Substitutions in a nanobody designed against dynein light chain

Target, dynein light chain: MSDAKVESPAAANAPANGTKPVERKVVVKSVDMSDEMRTDAIKIITDAFDANTIEKDIAANIKRECDRKFGATWHVIVGRNFGSYVTHETKHFLFLYVDQTAVMIFKSG

Starting nanobody, numbered sequentially along the chain: EVQLLESGGGLVQPGGSLRLSCAASGRTFEILVMAWFRQAPGKERELVSEILFSGDTDYADSVKGRFTISRDNSKNTLYLQMNSLKPEDTAVYYCNAEALDEGMLRQYWGQGTLVTVSS

Computed backbone of the complex, before any changes:
Amino acid sequence: MSDAKVESPAAANAPANGTKPVERKVVVKSVDMSDEMRTDAIKIITDAFDANTIEKDIAANIKRECDRKFGATWHVIVGRNFGSYVTHETKHFLFLYVDQTAVMIFKSG
Amino acid sequence: EVQLLESGGGLVQPGGSLRLSCAASGRTFEILVMAWFRQAPGKERELVSEILFSGDTDYADSVKGRFTISRDNSKNTLYLQMNSLKPEDTAVYYCNAEALDEGMLRQYWGQGTLVTVSS
């Protein structure tokens, strides 16, 4: 009962020091993407981390949402330590970290 | 730190209109989503409407067709046009933003602005 009372909106409604349920560090490493698309993509990515814990599920969530919002076909890699070599459509590439986890998204096809 | 300042609340007759504003300020930040919430006396806070950076909007069923959310991304300012106001719209209206603040994803809240619709 009392545990369920602490919600992000309720805690944030207290004076300026409201508690948040999850803070995530987002560090953009490489981008070839309009500012509008990048901002929407970051929201898609962070929502996927909120909804999933397994990297495969996070990647699937991001891919589906990017296809839906931006048009097919997106490819998504989520993990901690990988090399990559990809070809992407101009203005459709984003590589960033959410905390310690790397996320690469790009459109190709 | 992002600071949100609401304005535009007040007393209005049923059927009237008000326009709320929320100015976001602070050091460098990137706002992903802005929203209006409201809390009537004795009730839980509820989402009224939200707007993404791209301009995509969503509304609570109780306000669809009467309220219009918009934002000016160049000024980081959020608006809520409230038409055909009803006594049940009486509440404190809160501005909310989800933003990257020096790489940290956080939510921010304003202090609220009171809207009273007198029957």

All structures are modeled, and every binding outcome is a prediction drawn from them, not a measurement.

Step 1, G103N in the nanobody's CDR3, is predicted to strengthen binding. Asn103 keeps the backbone hydrogen bond that glycine makes to target Val26 and adds packing against Val27. Covering more of this target strand may explain the gain, though the pose also shifts, bringing binder Arg45 against target Ala14. This design becomes the parent.

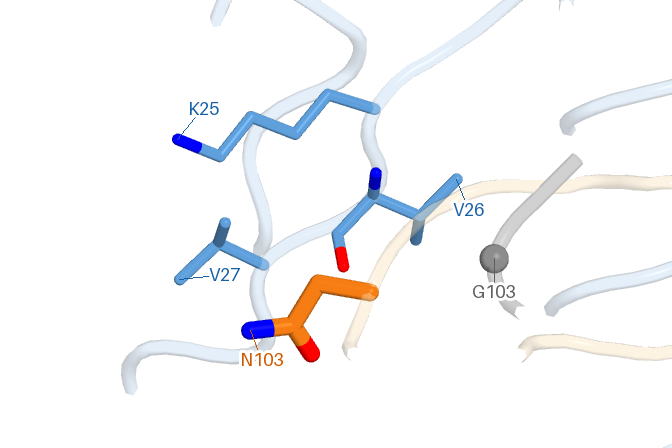
G103N beside target Lys25, Val26 and Val27, with the old side chain gray, the new one orange and target residues blue. These views use one predicted model apiece and draw its polar contacts as dashes; the text goes by what most predictions agree on, which may be fewer bonds.

Step 2, V33S+M104I, comes out ahead in the prediction. In CDR1, Ser33 adds a hydrogen bond to target Lys43, where valine only packs. In CDR3, Ile104 retains target Lys25 and trades Arg24 for Glu23. The shifted pose also gives binder Glu50 a salt bridge to Lys43, although it sits near target Asp47. Neither substitution can be credited alone, and both carry forward.

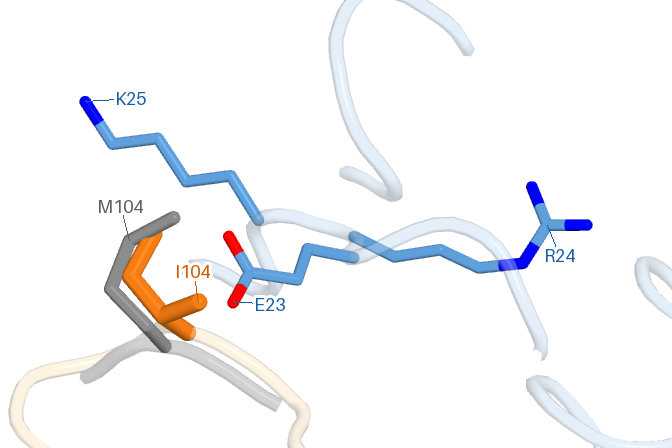
M104I near target Glu23, Arg24 and Lys25, with the old binder laid onto the new pose.

Step 3, F53Y in CDR2, is predicted to be harmless. Either ring packs against the target helix at Glu36 and Thr39, and the added hydroxyl finds no steady partner. The parent keeps Phe53.

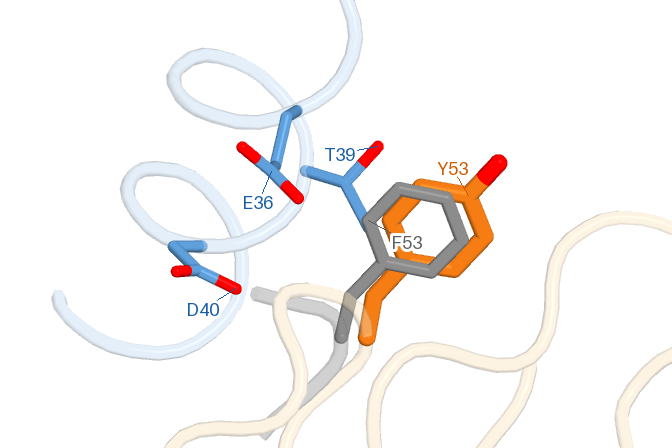
F53Y near target Glu36, Thr39 and Asp40.

In step 4, E102D leaves predicted binding about the same. Neither acid at this CDR3 position makes steady contact with the target, so side-chain length probably matters little. The parent stands.

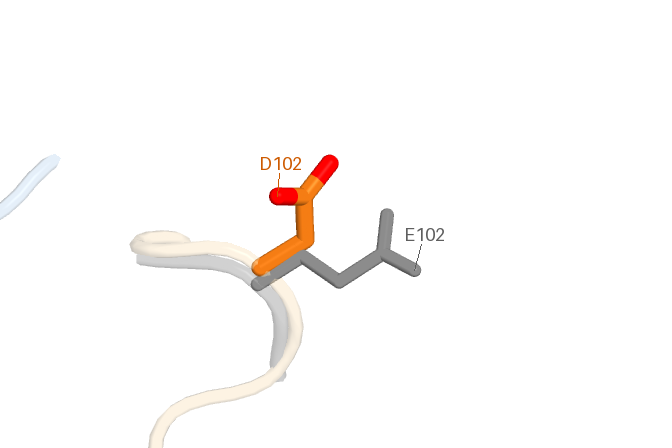
E102D, with no target residue close enough to draw.

Step 5, S54A+I104K, is predicted to weaken binding sharply. In CDR2, Ala54 keeps the backbone hydrogen bond to target Asp40 but lacks the hydroxyl that also bonds to it. Lys104 only grazes target Glu23 and Arg24, giving up isoleucine's packing on Lys25. Either loss could contribute, and the pair is discarded.

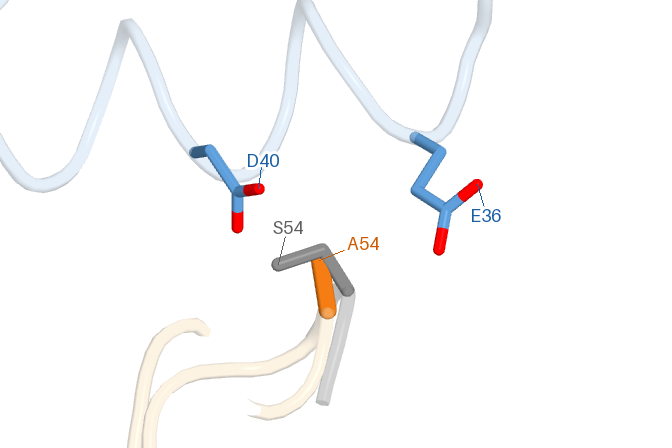
S54A near target Glu36 and Asp40.

Step 6, E98Q+L100Y in CDR3, comes out far behind in the prediction. Gln98 relieves repulsion from target Asp47 and Asp50 but reduces the Lys43 salt bridge to a hydrogen bond and packing. Tyr100 bonds to the backbone of target Val26 while losing leucine's contact with Ile42. Binder Ser54 also loses its backbone bond to Asp40 as the pose shifts, so the cost may be spread across the interface. The parent is unchanged.

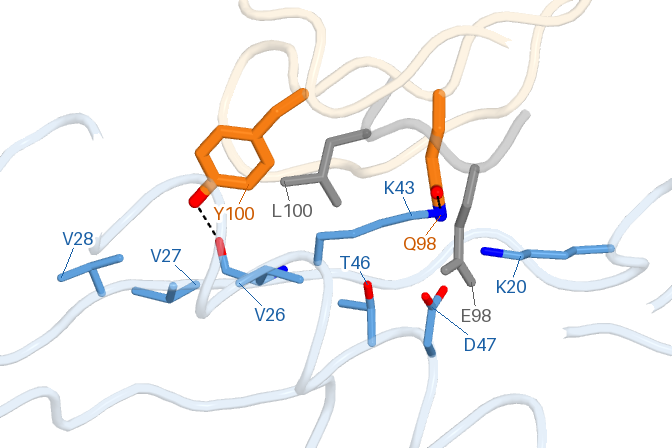
E98Q+L100Y among target residues including Val26, Lys43 and Asp47.

For step 7, S54N+D56Y in CDR2, the prediction is much weaker binding. Asn54 packs on target Asp40 without serine's hydrogen bonds or its contact with Glu36. Tyr56 replaces a salt bridge to target Lys69 with packing. Losing Ser54 again accompanies a large drop, which suggests that its small hydroxyl side chain matters, although neither step isolates it. Neither substitution is kept.

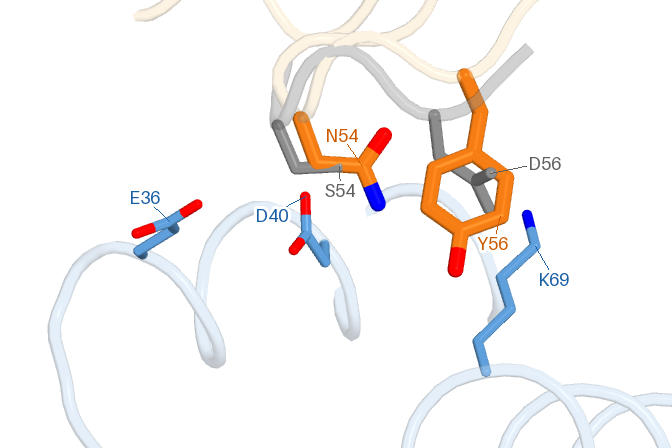
S54N+D56Y near target Glu36, Asp40 and Lys69.

Step 8, D56I+Q107S, is predicted to be helpful. Ile56 also gives up the salt bridge, but it packs against both Lys69 and Phe70 of the target, whose aliphatic stem and ring plausibly suit a branched hydrocarbon. In CDR3, Ser107 drops glutamine's contact with target Pro21. The new packing is a likely but unisolated source of the gain, and the pair enters the parent.

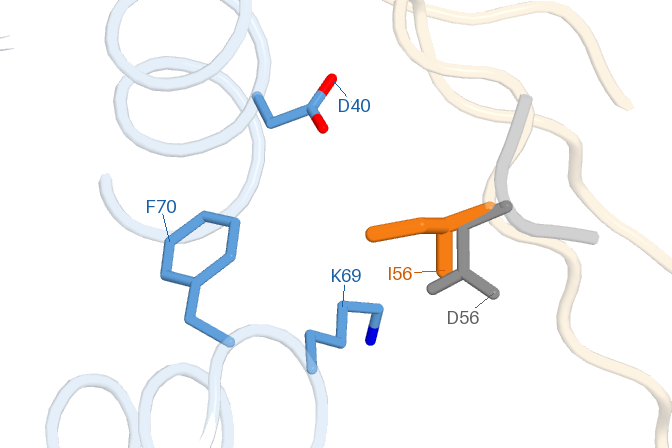
D56I near target Asp40, Lys69 and Phe70.

Step 9, I56E+L105W, is predicted to be very harmful. Glu56 forms salt bridges with target Arg68 and Lys69 but leaves Phe70. In CDR3, Trp105 retains leucine's contacts with target Arg24 and Thr46 and extends to Val22 and Glu23. Meanwhile, binder Leu52 and Phe53 lose their contacts with target Asp40. The additions apparently fail to offset a less favorable seating of CDR2, and the parent stays.

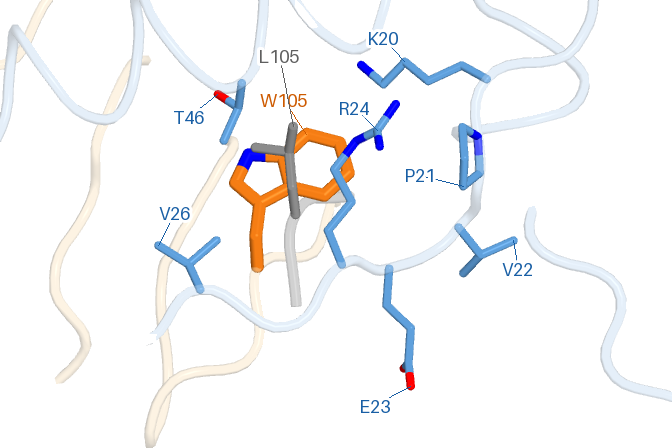
L105W among target residues including Val22, Glu23, Arg24 and Thr46.

In step 10, E98V+A99S in CDR3 is predicted to strengthen binding. Val98 packs against target Lys43, giving up a salt bridge but ending the repulsion from target Asp47 and Asp50. Position 99 has no steady contact before or after. A small nonpolar residue may suit this partly acidic patch, though charge removal is no guarantee, as the design with Gln98 shows. Both substitutions carry forward.

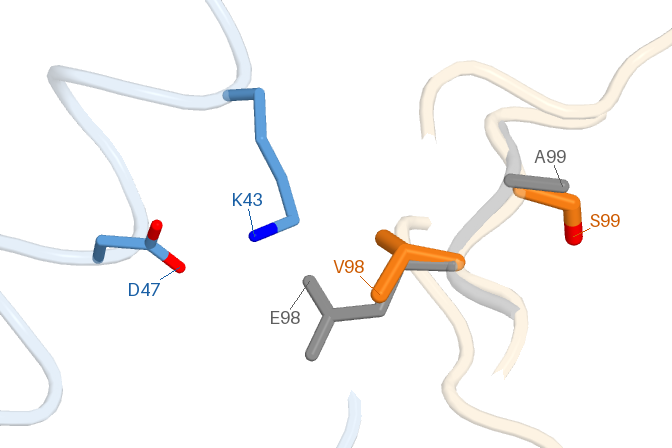
E98V+A99S near target Lys43 and Asp47.

Step 11, S33V+I104R, falls far behind the parent in the prediction. Val33 packs on target Lys43, as serine does in this parent, but binder Glu50 loses its salt bridge to that lysine. Arg104 makes only glancing contact with target Arg24 and Lys25 in place of isoleucine's packing. This step cannot separate the two effects, and the pair is dropped.

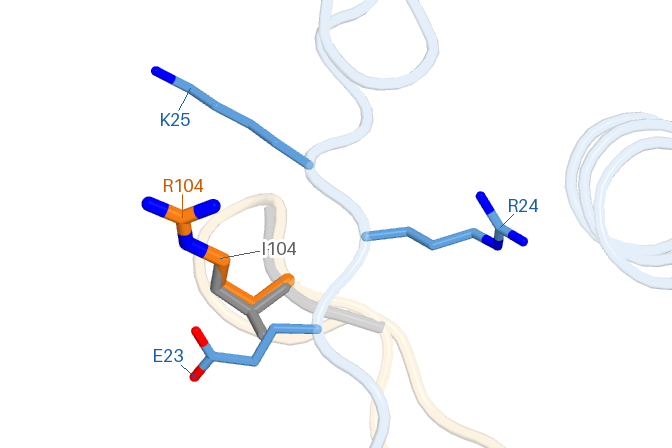
I104R near target Glu23, Arg24 and Lys25.

Step 12, L100F, makes little difference to predicted binding. Phenylalanine packs on target Val26 and Ile42 as leucine does, while binder Leu105 loses its packing on Arg24. This hydrophobic patch seems to accept a ring without rewarding it, and Leu100 stays.

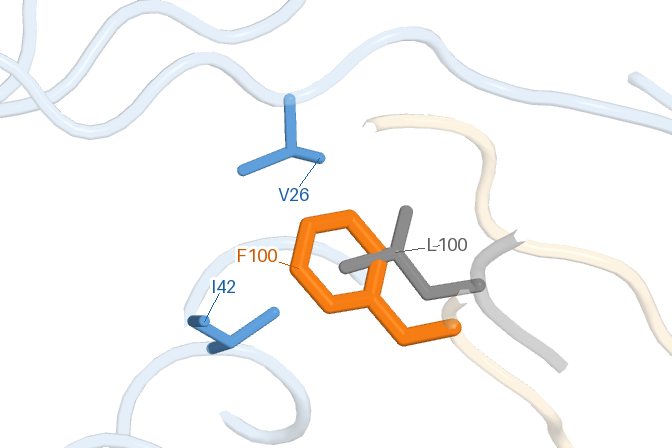
L100F against target Val26 and Ile42.

Step 13, L100K+L105I, comes out level in the prediction. Lys100 still packs on target Ile42, presumably through its aliphatic stem, but leaves Val26. Ile105 takes up Val26 instead of packing on Arg24 and Thr46, and preserves the backbone bond to Arg24. The substitutions may compensate for each other, but the parent is retained.

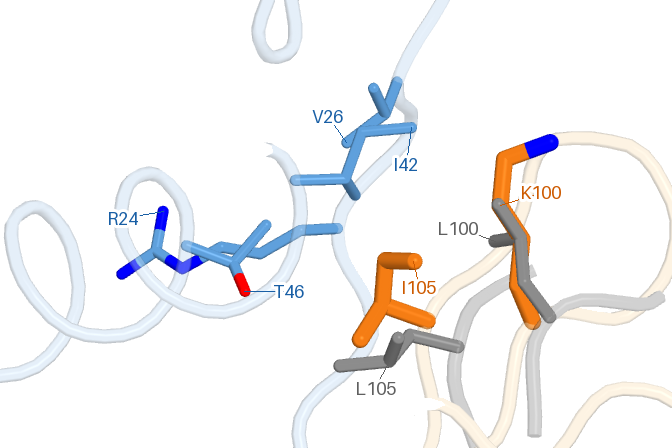
L100K+L105I near target Arg24, Val26, Ile42 and Thr46.

Step 14, F29D+I104Y, is predicted to be harmless. Position 29 in CDR1 has no steady target contact with either residue. Tyr104 keeps target Lys25 but loses Glu23, and binder Asn103 slips off Val27. These losses appear tolerable, and the parent does not change.

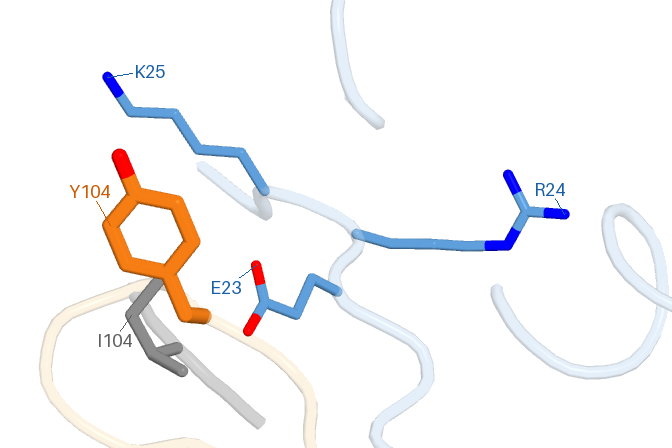
I104Y near target Glu23, Arg24 and Lys25.

In step 15, S33D is predicted to weaken binding. Asp33 keeps serine's packing on target Lys43 and adds a salt bridge, so the contacts alone do not explain the result. With binder Glu50 already paired to that lysine, another carboxylate may cost more to shed its water than it returns. Ser33 is retained.

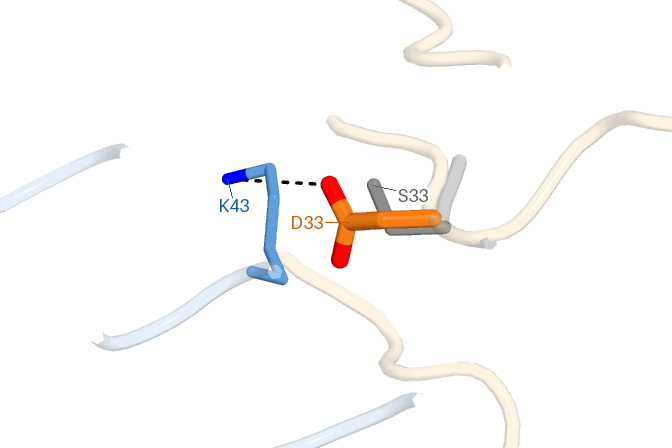
S33D beside target Lys43.

Step 16, F29D+I104R, leaves predicted binding essentially unchanged and is not adopted. Asp29 again has no steady contact, and Arg104 only brushes target Glu23 and Arg24. Isoleucine's packing therefore seems dispensable. Unless Asp29 compensates indirectly, the large drop in step 11 points to S33V and the lost Glu50 salt bridge.

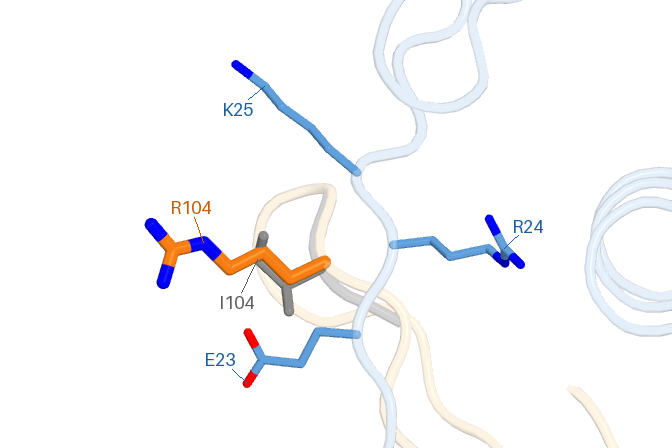
I104R beside target Glu23, Arg24 and Lys25.

The best design is the parent from step 10, carrying V33S+D56I+E98V+A99S+G103N+M104I+Q107S. It has a confidently modeled interface and comes out far ahead of the starting nanobody in the prediction.

Final sequence: EVQLLESGGGLVQPGGSLRLSCAASGRTFEILSMAWFRQAPGKERELVSEILFSGITDYADSVKGRFTISRDNSKNTLYLQMNSLKPEDTAVYYCNAVSLDENILRSYWGQGTLVTVSS

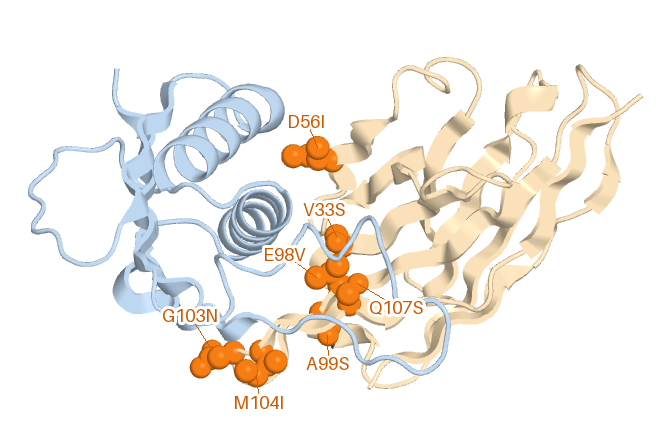
The final complex, with the target pale blue, the binder pale orange and side chains that differ from the start as orange spheres.

The predictions favor a binder that engages the target's edge strand with CDR3 and its neighboring helices with CDR1 and CDR2. Along the strand, binder Asn103 and Leu105 make backbone hydrogen bonds to target Val26 and Arg24, and binder Arg106 pairs with Glu23. Asparagine is preferred to glycine at 103, the only gain isolated to a single substitution. Binder position 100 suits leucine or phenylalanine against target Val26 and Ile42, while positions 29, 102 and 104 appear tolerant of the changes tried.

On the helices, the favored binder residues are an aromatic at 53 against target Glu36 and Thr39, serine at 54 to bond with Asp40, and isoleucine at 56 against Lys69 and Phe70. Target Lys43 appears best served by a salt bridge from binder Glu50, flanked by small, uncharged Ser33 and Val98. The predictions argue against aspartate at 33 and, less directly because the substitutions come in pairs, against valine at 33, an acid at 56 or 98, replacing Ser54, and bulky additions such as Tyr100 or Trp105 that accompany lost contacts with target Asp40. An extra salt bridge is not by itself a sign of stronger predicted binding.